# An antibody Fv against a Thiohalophilus tetratricopeptide repeat protein

The target is a tetratricopeptide repeat protein from Thiohalophilus sp.: MDADLLSRLVLYSNDSELVESIRKVAETGDIDAQYALGLIYAEGRGIEPDLVAAYRWLSRALEAGDKDAGDLRHIVLQQMNPLQIAEAEREQSGVCWQ

The starting Fv, numbered sequentially along each chain: VH: EVQLVESGGGLVQPGGSLRLSCAASGFNIIFKVIHWVRQAPGKGLEWVASISQYRGSTSYADSVKGRFTISADTSKNTAYLQMNSLRAEDTAVYYCARAMYPLNLFGGPYYGGYFRYWGQGTLVTVSS VL: DIQMTQSPSSLSASVGDRVTITCRASQSIYNSLAWYQQKPGKAPKLLIYSASTLYSGVPSRFSGSRSGTDFTLTISSLQPEDFATYYCQQYYSGNLTFGQGTKVEIK

The two are predicted to dock like this:
Amino acid sequence: MDADLLSRLVLYSNDSELVESIRKVAETGDIDAQYALGLIYAEGRGIEPDLVAAYRWLSRALEAGDKDAGDLRHIVLQQMNPLQIAEAEREQSGVCWQ
Amino acid sequence: EVQLVESGGGLVQPGGSLRLSCAASGFNIIFKVIHWVRQAPGKGLEWVASISQYRGSTSYADSVKGRFTISADTSKNTAYLQMNSLRAEDTAVYYCARAMYPLNLFGGPYYGGYFRYWGQGTLVTVSS
Amino acid sequence: DIQMTQSPSSLSASVGDRVTITCRASQSIYNSLAWYQQKPGKAPKLLIYSASTLYSGVPSRFSGSRSGTDFTLTISSLQPEDFATYYCQQYYSGNLTFGQGTKVEIK
């Protein structure tokens, strides 16, 4: 992950352009970016909270080897309703609808 | 792979100072919580301090508050424990450990203050 | 501070024995409790978190349970590699605390 991007995250930016930059890095398979994006969507940092997106990104981080992402995904899951769970599982078919 | 490597331990006189380092690899410390946990010879485990860069917060045990300062340098992926006014009872092996980010969505109990990964430890001896 | 009272301080057991270790919290901590195994000269290893959740790669002979503020680590059939010191740790409050430890020795 780019050191400049990390520094901006430490400074706590509510910048949606920053979130989009992190998303692009996460899409390349970067585990730290996937984990970070899961946190960003769960808490709504710089964007509106989105538990479905948080679940999906944490799932990718977990699959890539971040065991903490599994524990965080479990916390997110406990706050999701059945429609959100169904939405998240539909994404598992390899199609992103967001 | 995830690794944590402590350094900076040694012999120091009472009232002295020492800085410990915890170099992290295989993950970025900004999105995790780094803790220091110590163990006096032949004794149990005692939590010392924690830092979350992403949350922007630090915490300290009462036994070290005002004497120890935890910090991190994201460019070096390294956490530090600055120990001042050292006492004989601070003699211990100091471990750094990693915990997950403490996500709290609805004000419930914090989650994730358990330690999946530990360093090897560094010995601090405070003796005249 | 939340005190964790761990018992016994030590025990002797034979390979194959069922071993039970307890921790009592001084207040409700819900399921915010972890168990660790530590061998001499080594860092602790996580066994269980959330009172009863087995950490990845930990043998199924280890289990954890909760009844109110009483927590139990059970080893269903002790193996030679299980002789170690065990610690409980609460993480309900930001001021984390450990039990005093239980040394499990060969009989």
């Amino acid at each position: 992950m780019d050191a400049d991007l990390l520094s901006r995250l430490v400074l706590y930016s509510n910048d949606s352009e920053l979130v989009e930059s992190i998303r692009k890095v996460a899409e390349t398979g970067d585990i730290d970016a996937q984990y970070a994006l899961g946190l960003i969507y769960a808490e709504g940092r710089g964007i509106e909270p989105d538990l479905v997106a948080a679940y999906r990104w944490l799932s990718r981080a977990l699959e890539a080897g971040d065991k903490d992402a599994g524990d965080l995904r479990h916390i997110v899951l406990q706050q999701m309703n059945p429609l959100q769970i169904a939405e998240a599982e539909r994404e598992q078919s390899g199609v992103c609808w967001q | 792979e995830v690794q944590l490597v402590e350094s900076g331990g040694g012999l120091v006189q009472p009232g002295g100072s020492l800085r410990l380092s915890c170099a992290a690899s295989g993950f970025n410390i900004i999105f995790k919580v780094i803790h220091w946990v110590r163990q006096a010879p032949g004794k149990g485990l005692e939590w010392v301090a924690s830092i979350s860069q992403y949350r922007g917060s630090t915490s300290y045990a009462d036994s070290v508050k005002g004497r120890f300062t935890i910090s991190a340098d994201t460019s070096k992926n390294t956490a530090y424990l600055q120990m001042n006014s050292l006492r004989a009872e601070d003699t211990a092996v100091y471990y750094c450990a990693r915990a997950m980010y403490p996500l709290n969505l609805f004000g419930g109990p914090y989650y994730g203050g358990y330690f999946r990964y530990w360093g090897q430890g560094t010995l601090v001896t405070v003796s005249s | 501070d939340i005190q964790m009272t761990q018992s016994p301080s030590s025990l002797s057991a034979s390979v194959g024995d069922r071993v039970t270790i307890t921790c009592r919290a001084s207040q409700s901590i819900y399921n915010s409790l972890a168990w660790y195994q530590q061998k001499p000269g080594k860092a602790p290893k996580l066994l269980i978190y959330s009172a009863s959740t087995l950490y990845s790669g930990v043998p199924s002979r280890f289990s954890g349970s909760r009844s109110g503020t009483d927590f139990t680590l059970t080893i269903s059939s002790l193996q030679p590699e299980d002789f170690a010191t065990y610690y409980c740790q609460q993480y309900y409050s930001g001021n984390l605390t450990f039990g005093q430890g239980t040394k499990v020795e060969i009989k």

All structures and binding effects here are model predictions, and experiments might show otherwise.

## The acidic patch and neighbouring helix

Round 1 mutates heavy-chain Tyr114 to Phe and Arg116 to Thr, and predicted binding is weaker than for the starting design, which remains the reference. Phe114 lacks the hydroxyl that bonded to target Asp71. Thr116 offers a hydrogen bond to target Asp68, where arginine formed salt bridges with Asp68 and Asp71. Either loss could leave these carboxylates poorly partnered.

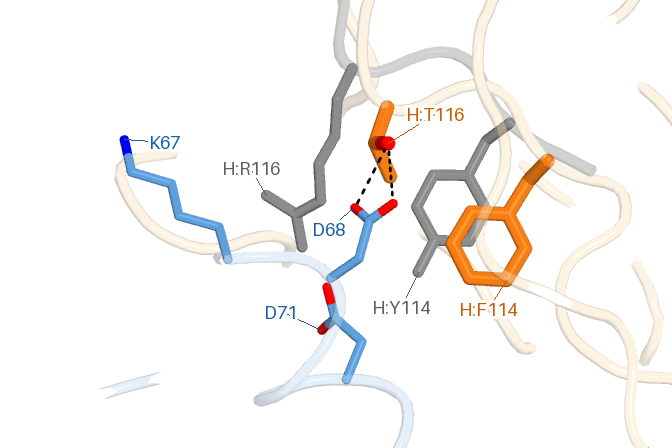
Heavy-chain Arg116 to Thr and Tyr114 to Phe, old side chains gray and new ones orange, with target Lys67, Asp68 and Asp71 in blue. Throughout, dashed lines are the polar contacts of just the one model drawn; the description keeps to bonds found in a majority of the models.

In round 2, the model suggests that heavy-chain Asn28 to Trp and Lys32 to Asn leave affinity far lower. Asn28 lay against target Leu6 and Asp32, while Lys32 paired with target Asp66 and Asp68. The mutant cannot be placed reliably, so blaming lost charge or added bulk is conjecture.

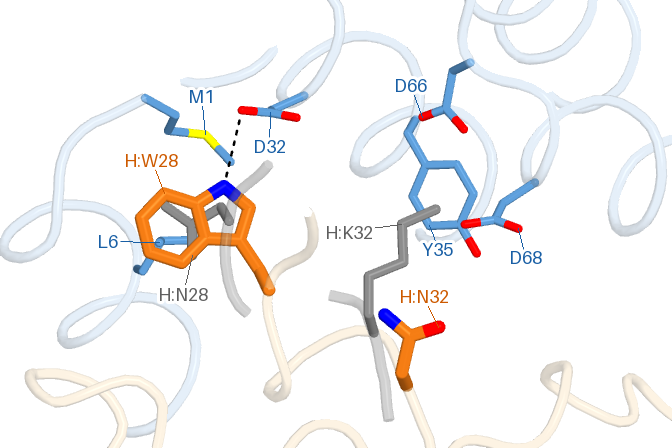
Heavy-chain Asn28 to Trp and Lys32 to Asn, with target Leu6, Asp32, Asp66 and Asp68.

Round 3, heavy-chain Tyr101 to Arg and Tyr111 to Ile, is expected to weaken binding. Arg101 forms a salt bridge with target Glu43 but gives up tyrosine's contact with Leu39 and its backbone hydrogen bond to Tyr35. Position 111 still touches target Ile75, making the loss of Tyr101 the likelier cause.

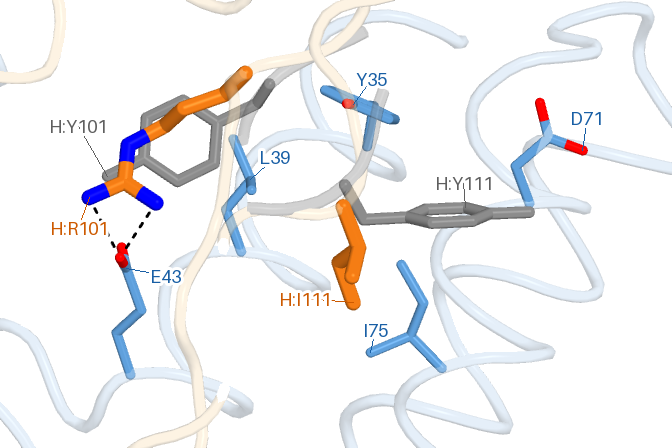
Heavy-chain Tyr101 to Arg and Tyr111 to Ile, with target Tyr35, Leu39, Glu43 and Ile75.

Round 4 sets heavy-chain Lys32 to Arg and Tyr114 to Lys against the reference: predicted binding is stronger. Arg32 keeps the salt bridges to target Asp66 and Asp68 and also reaches target Asp32. Lys114 turns a hydrogen bond with target Asp71 into a salt bridge. Both plausibly complement this acidic surface better, and the pair enters the reference.

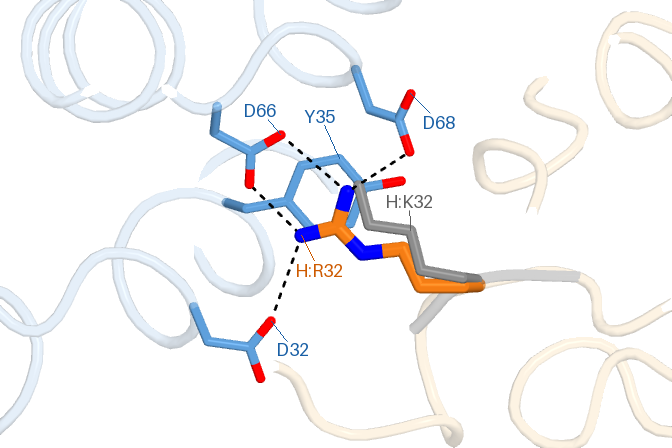
Heavy-chain Lys32 to Arg, with target Asp32, Tyr35, Asp66 and Asp68.

## Around CDR-H2

In round 5, the model suggests that heavy-chain Tyr54 to Phe and Met100 to Pro raise affinity. Phe54 trades a hydrogen bond to target Asn14 for nonpolar contact with Ile40. Pro100 keeps only methionine's contact with target Asp68, but neighbouring heavy-chain Tyr101 gains a hydrogen bond to target Arg45, so proline may shape the loop favourably. Both mutations are carried forward.

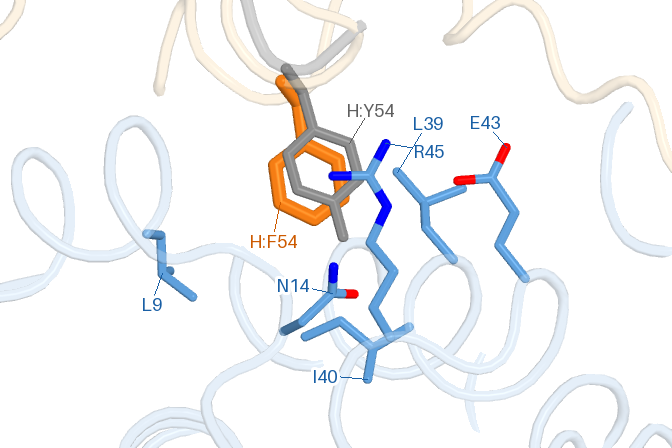
Heavy-chain Tyr54 to Phe, with target Asn14, Leu39, Ile40 and Arg45.

Round 6, heavy-chain Gln53 to Phe and Lys114 to His, is expected to weaken binding. Gln53 only grazed target Val10, whereas Phe53 rests on target Leu11. His114, probably uncharged, replaces the salt bridge to target Asp71 with a hydrogen bond and packing, which may cost more than Phe53 adds.

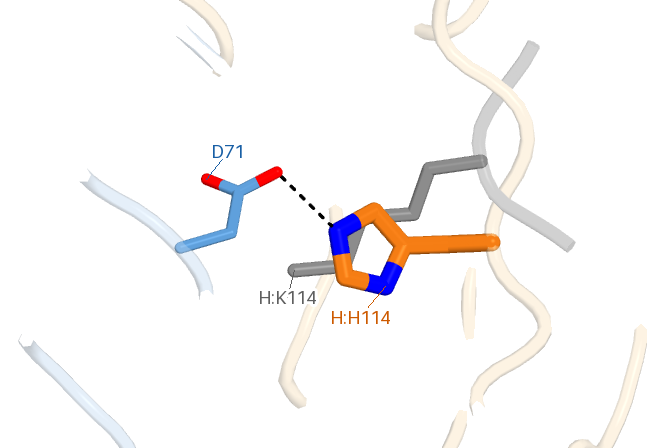
Heavy-chain Lys114 to His, with target Asp71.

Round 7 compares heavy-chain Phe54 to Leu and Leu103 to Phe with the reference: predicted binding is far weaker. Leu54 retains the backbone hydrogen bond to target Arg45 but loses the ring's packing against Leu39, Ile40 and Arg45. Phe103 gains target Leu39 while losing Ala42 and Ile75. Both positions stay hydrophobic, which suggests that shape matters.

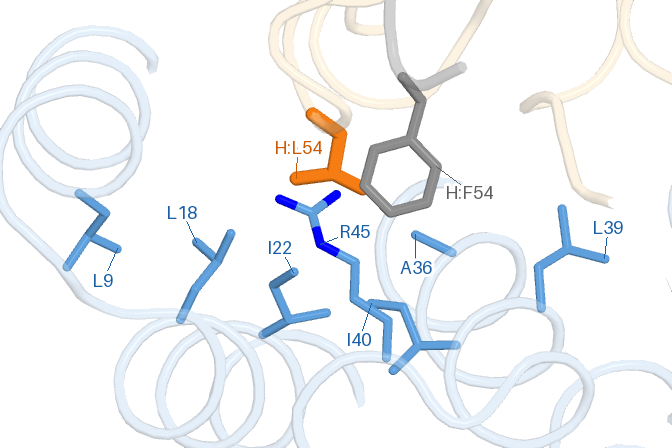
Heavy-chain Phe54 to Leu, with target Leu39, Ile40 and Arg45.

## The face around target Tyr35

In round 8, the model suggests that heavy-chain Pro100 to Ala and Tyr101 to Arg leave affinity far lower. Ala100 still touches target Asp68. Arg101 again pairs with target Glu43, but the hydrogen bonds to Tyr35 and Arg45 vanish. A salt bridge seems a poor substitute for this network, and alanine may also loosen the loop.

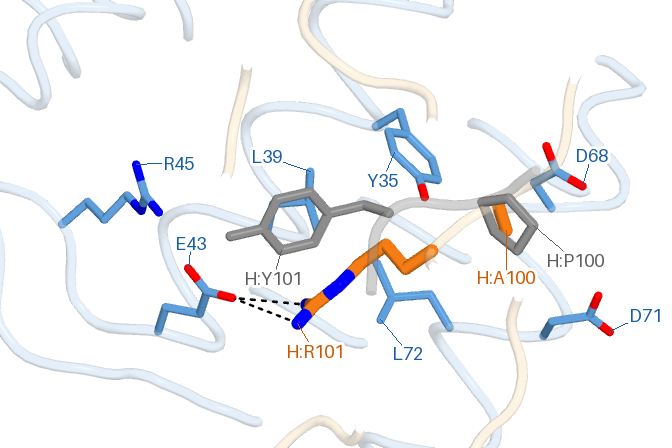
Heavy-chain Tyr101 to Arg and Pro100 to Ala, with target Tyr35, Glu43, Arg45 and Asp68.

Round 9, heavy-chain Pro100 to His and Tyr101 to Ile, is expected to weaken binding greatly. His100 adds contact with target Leu72. Ile101 preserves packing against target Tyr35 and Leu39, but its side chain cannot hydrogen-bond to Glu43 or Arg45. Nonpolar contact alone appears insufficient, although losing proline may contribute.

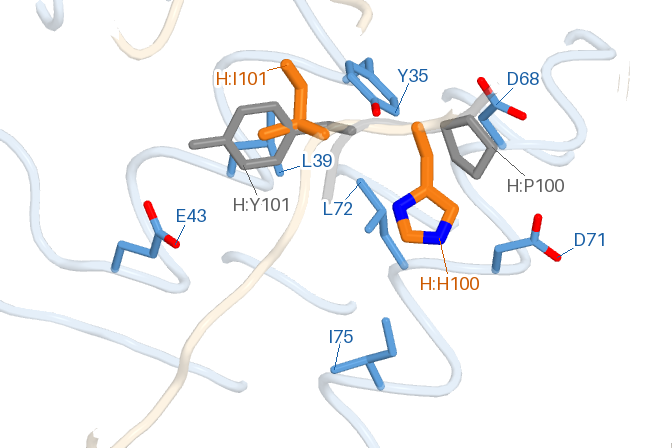
Heavy-chain Tyr101 to Ile and Pro100 to His, with target Tyr35, Leu39, Glu43 and Leu72.

Round 10 sets heavy-chain Asn28 to Ser and Tyr101 to Ser against the reference: predicted binding is weaker. The serines keep only their backbone hydrogen bonds, to target Asp32 and Tyr35 respectively. They are probably too short to reproduce the old side-chain packing and polar contacts.

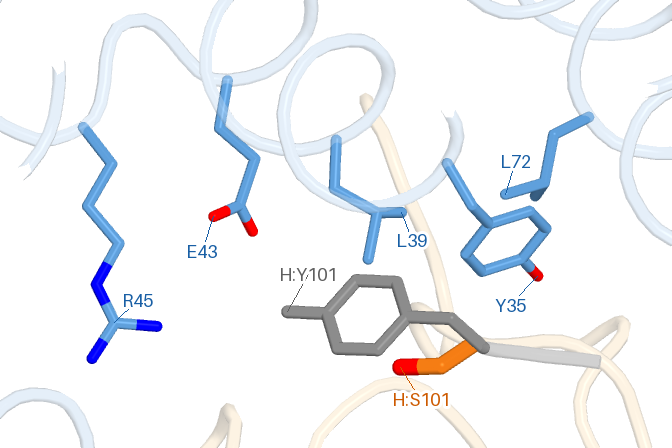
Heavy-chain Tyr101 to Ser, with target Tyr35, Leu39, Glu43 and Arg45.

## CDR-H1 and the CDR-H3 flanks

In round 11, the model suggests that heavy-chain Phe31 to Gly and Ala99 to Tyr lower affinity sharply. Phe31 nestled among target Met1, Leu6, Leu9, Tyr35 and Ala36, where glycine offers just a backbone hydrogen bond to Tyr35. Position 99 hardly meets target Asp68 before or after, so the vacated hydrophobic pocket is the likelier explanation.

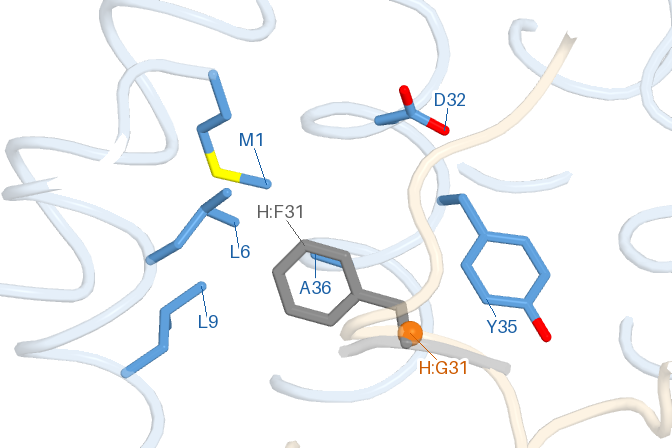
Heavy-chain Phe31 to Gly, with target Met1, Leu6, Leu9, Tyr35 and Ala36.

Round 12, heavy-chain Ile30 to Tyr and Gly112 to Leu, is expected to improve binding. Tyr30 keeps contact with target Val10 but loses Leu6. Where glycine made no lasting contact, Leu112 lies against target Asp71, Leu72 and Ile75. Covering this partly nonpolar helix plausibly supplies the gain, though the mutations are not tested separately. Both join the reference.

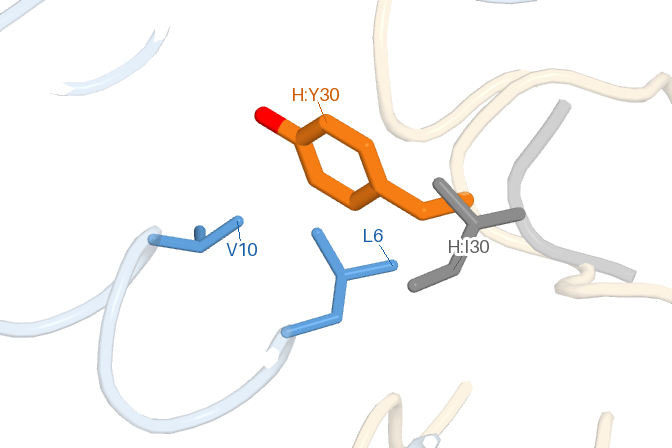
Heavy-chain Ile30 to Tyr, with target Leu6 and Val10.

Round 13 compares heavy-chain Phe27 to Tyr and Asn104 to Pro with the reference: predicted binding is far weaker. Either ring at position 27 only brushes target Asp32. Pro104 loses asparagine's backbone hydrogen bond to target Glu43, perhaps because proline lacks an amide hydrogen and restricts the loop's shape.

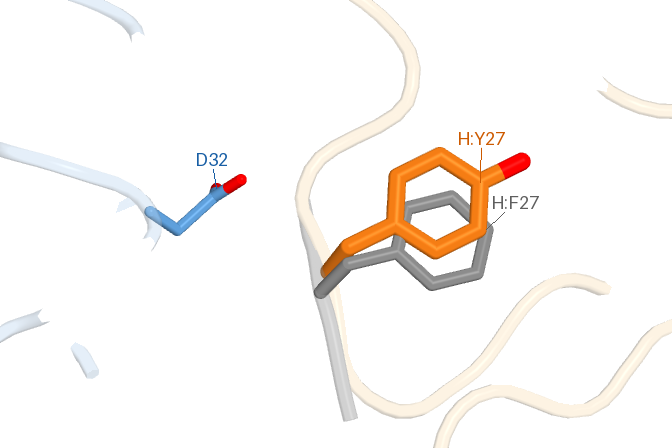
Heavy-chain Phe27 to Tyr, with target Asp32.

## The helix from target Lys67

In round 14, the model suggests that heavy-chain Tyr30 to Pro and light-chain Tyr55 to Glu leave affinity about where it was. Pro30 still touches target Val10, and Glu55 turns packing against target Lys67 into a salt bridge. Heavy-chain Pro100 and Leu112 lose contact with target Leu72, possibly offsetting any gain. The reference is unchanged.

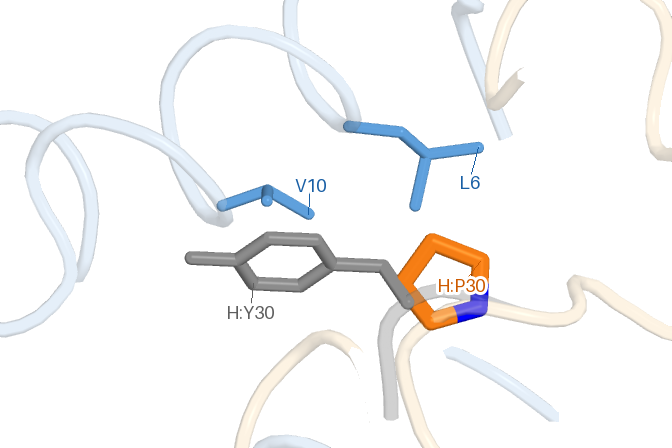
Heavy-chain Tyr30 to Pro, with target Leu6 and Val10.

Round 15, heavy-chain Leu103 to Phe and Leu112 to Glu, is expected to weaken binding. Both leucines covered target Leu72 and Ile75, but neither replacement holds a contact, and the antibody shifts on the target. The ring may fit poorly, and glutamate may be repelled by target Asp71.

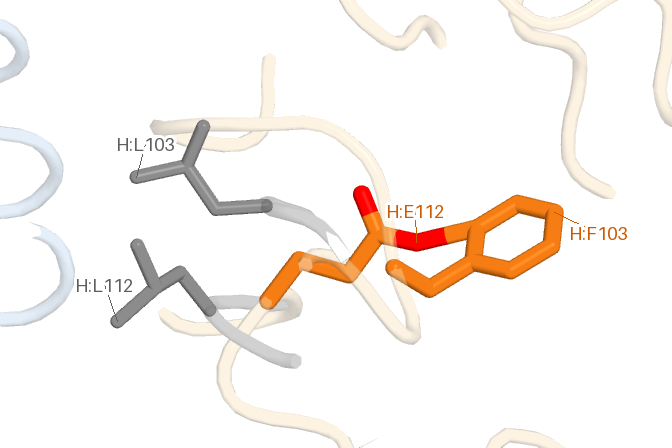
Heavy-chain Leu103 to Phe and Leu112 to Glu, with the old binder laid onto the new pose.

## The interface as a whole

The best design comes from round 12 and is predicted to bind far better than the start. It carries heavy-chain Ile30 to Tyr, Lys32 to Arg, Tyr54 to Phe, Met100 to Pro, Gly112 to Leu and Tyr114 to Lys.

Its sequence: VH: EVQLVESGGGLVQPGGSLRLSCAASGFNIYFRVIHWVRQAPGKGLEWVASISQFRGSTSYADSVKGRFTISADTSKNTAYLQMNSLRAEDTAVYYCARAPYPLNLFGGPYYLGKFRYWGQGTLVTVSS VL: DIQMTQSPSSLSASVGDRVTITCRASQSIYNSLAWYQQKPGKAPKLLIYSASTLYSGVPSRFSGSRSGTDFTLTISSLQPEDFATYYCQQYYSGNLTFGQGTKVEIK

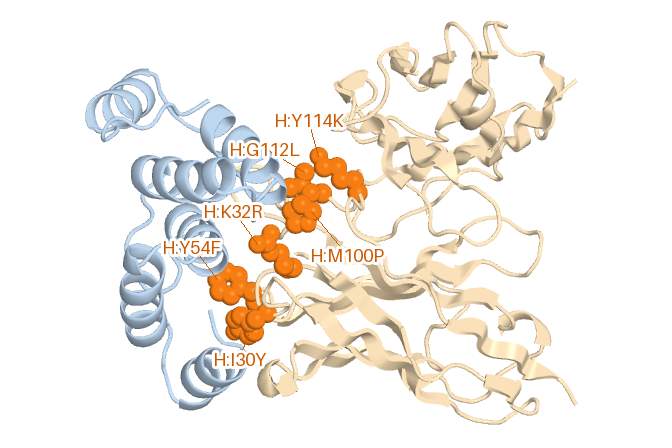
The final complex, target pale blue and binder pale orange, with side chains that differ from the start as orange spheres.

Because the mutations come in pairs, preferences at single positions are inferences. The predictions favour positive charge facing target Asp32, Asp66, Asp68 and Asp71, supplied by heavy-chain Arg32, Arg98, Lys114 and Arg116. They also favour closely fitted hydrophobic side chains on the heavy chain: Phe31 between target Leu6 and Tyr35, Phe54 against target Leu39, and Leu103 and Leu112 over target Leu72 and Ile75. Heavy-chain Tyr101, beside Pro100, combines ring packing with hydrogen bonds to target Glu43 and Arg45, and every design that replaces it fares worse. Heavy-chain position 30 seems more tolerant.

On the heavy chain, the predictions argue against removing the positive charges, stripping the rings from positions 31, 54 or 101, enlarging Leu103 to Phe, and placing proline at 104 or an acid at 112.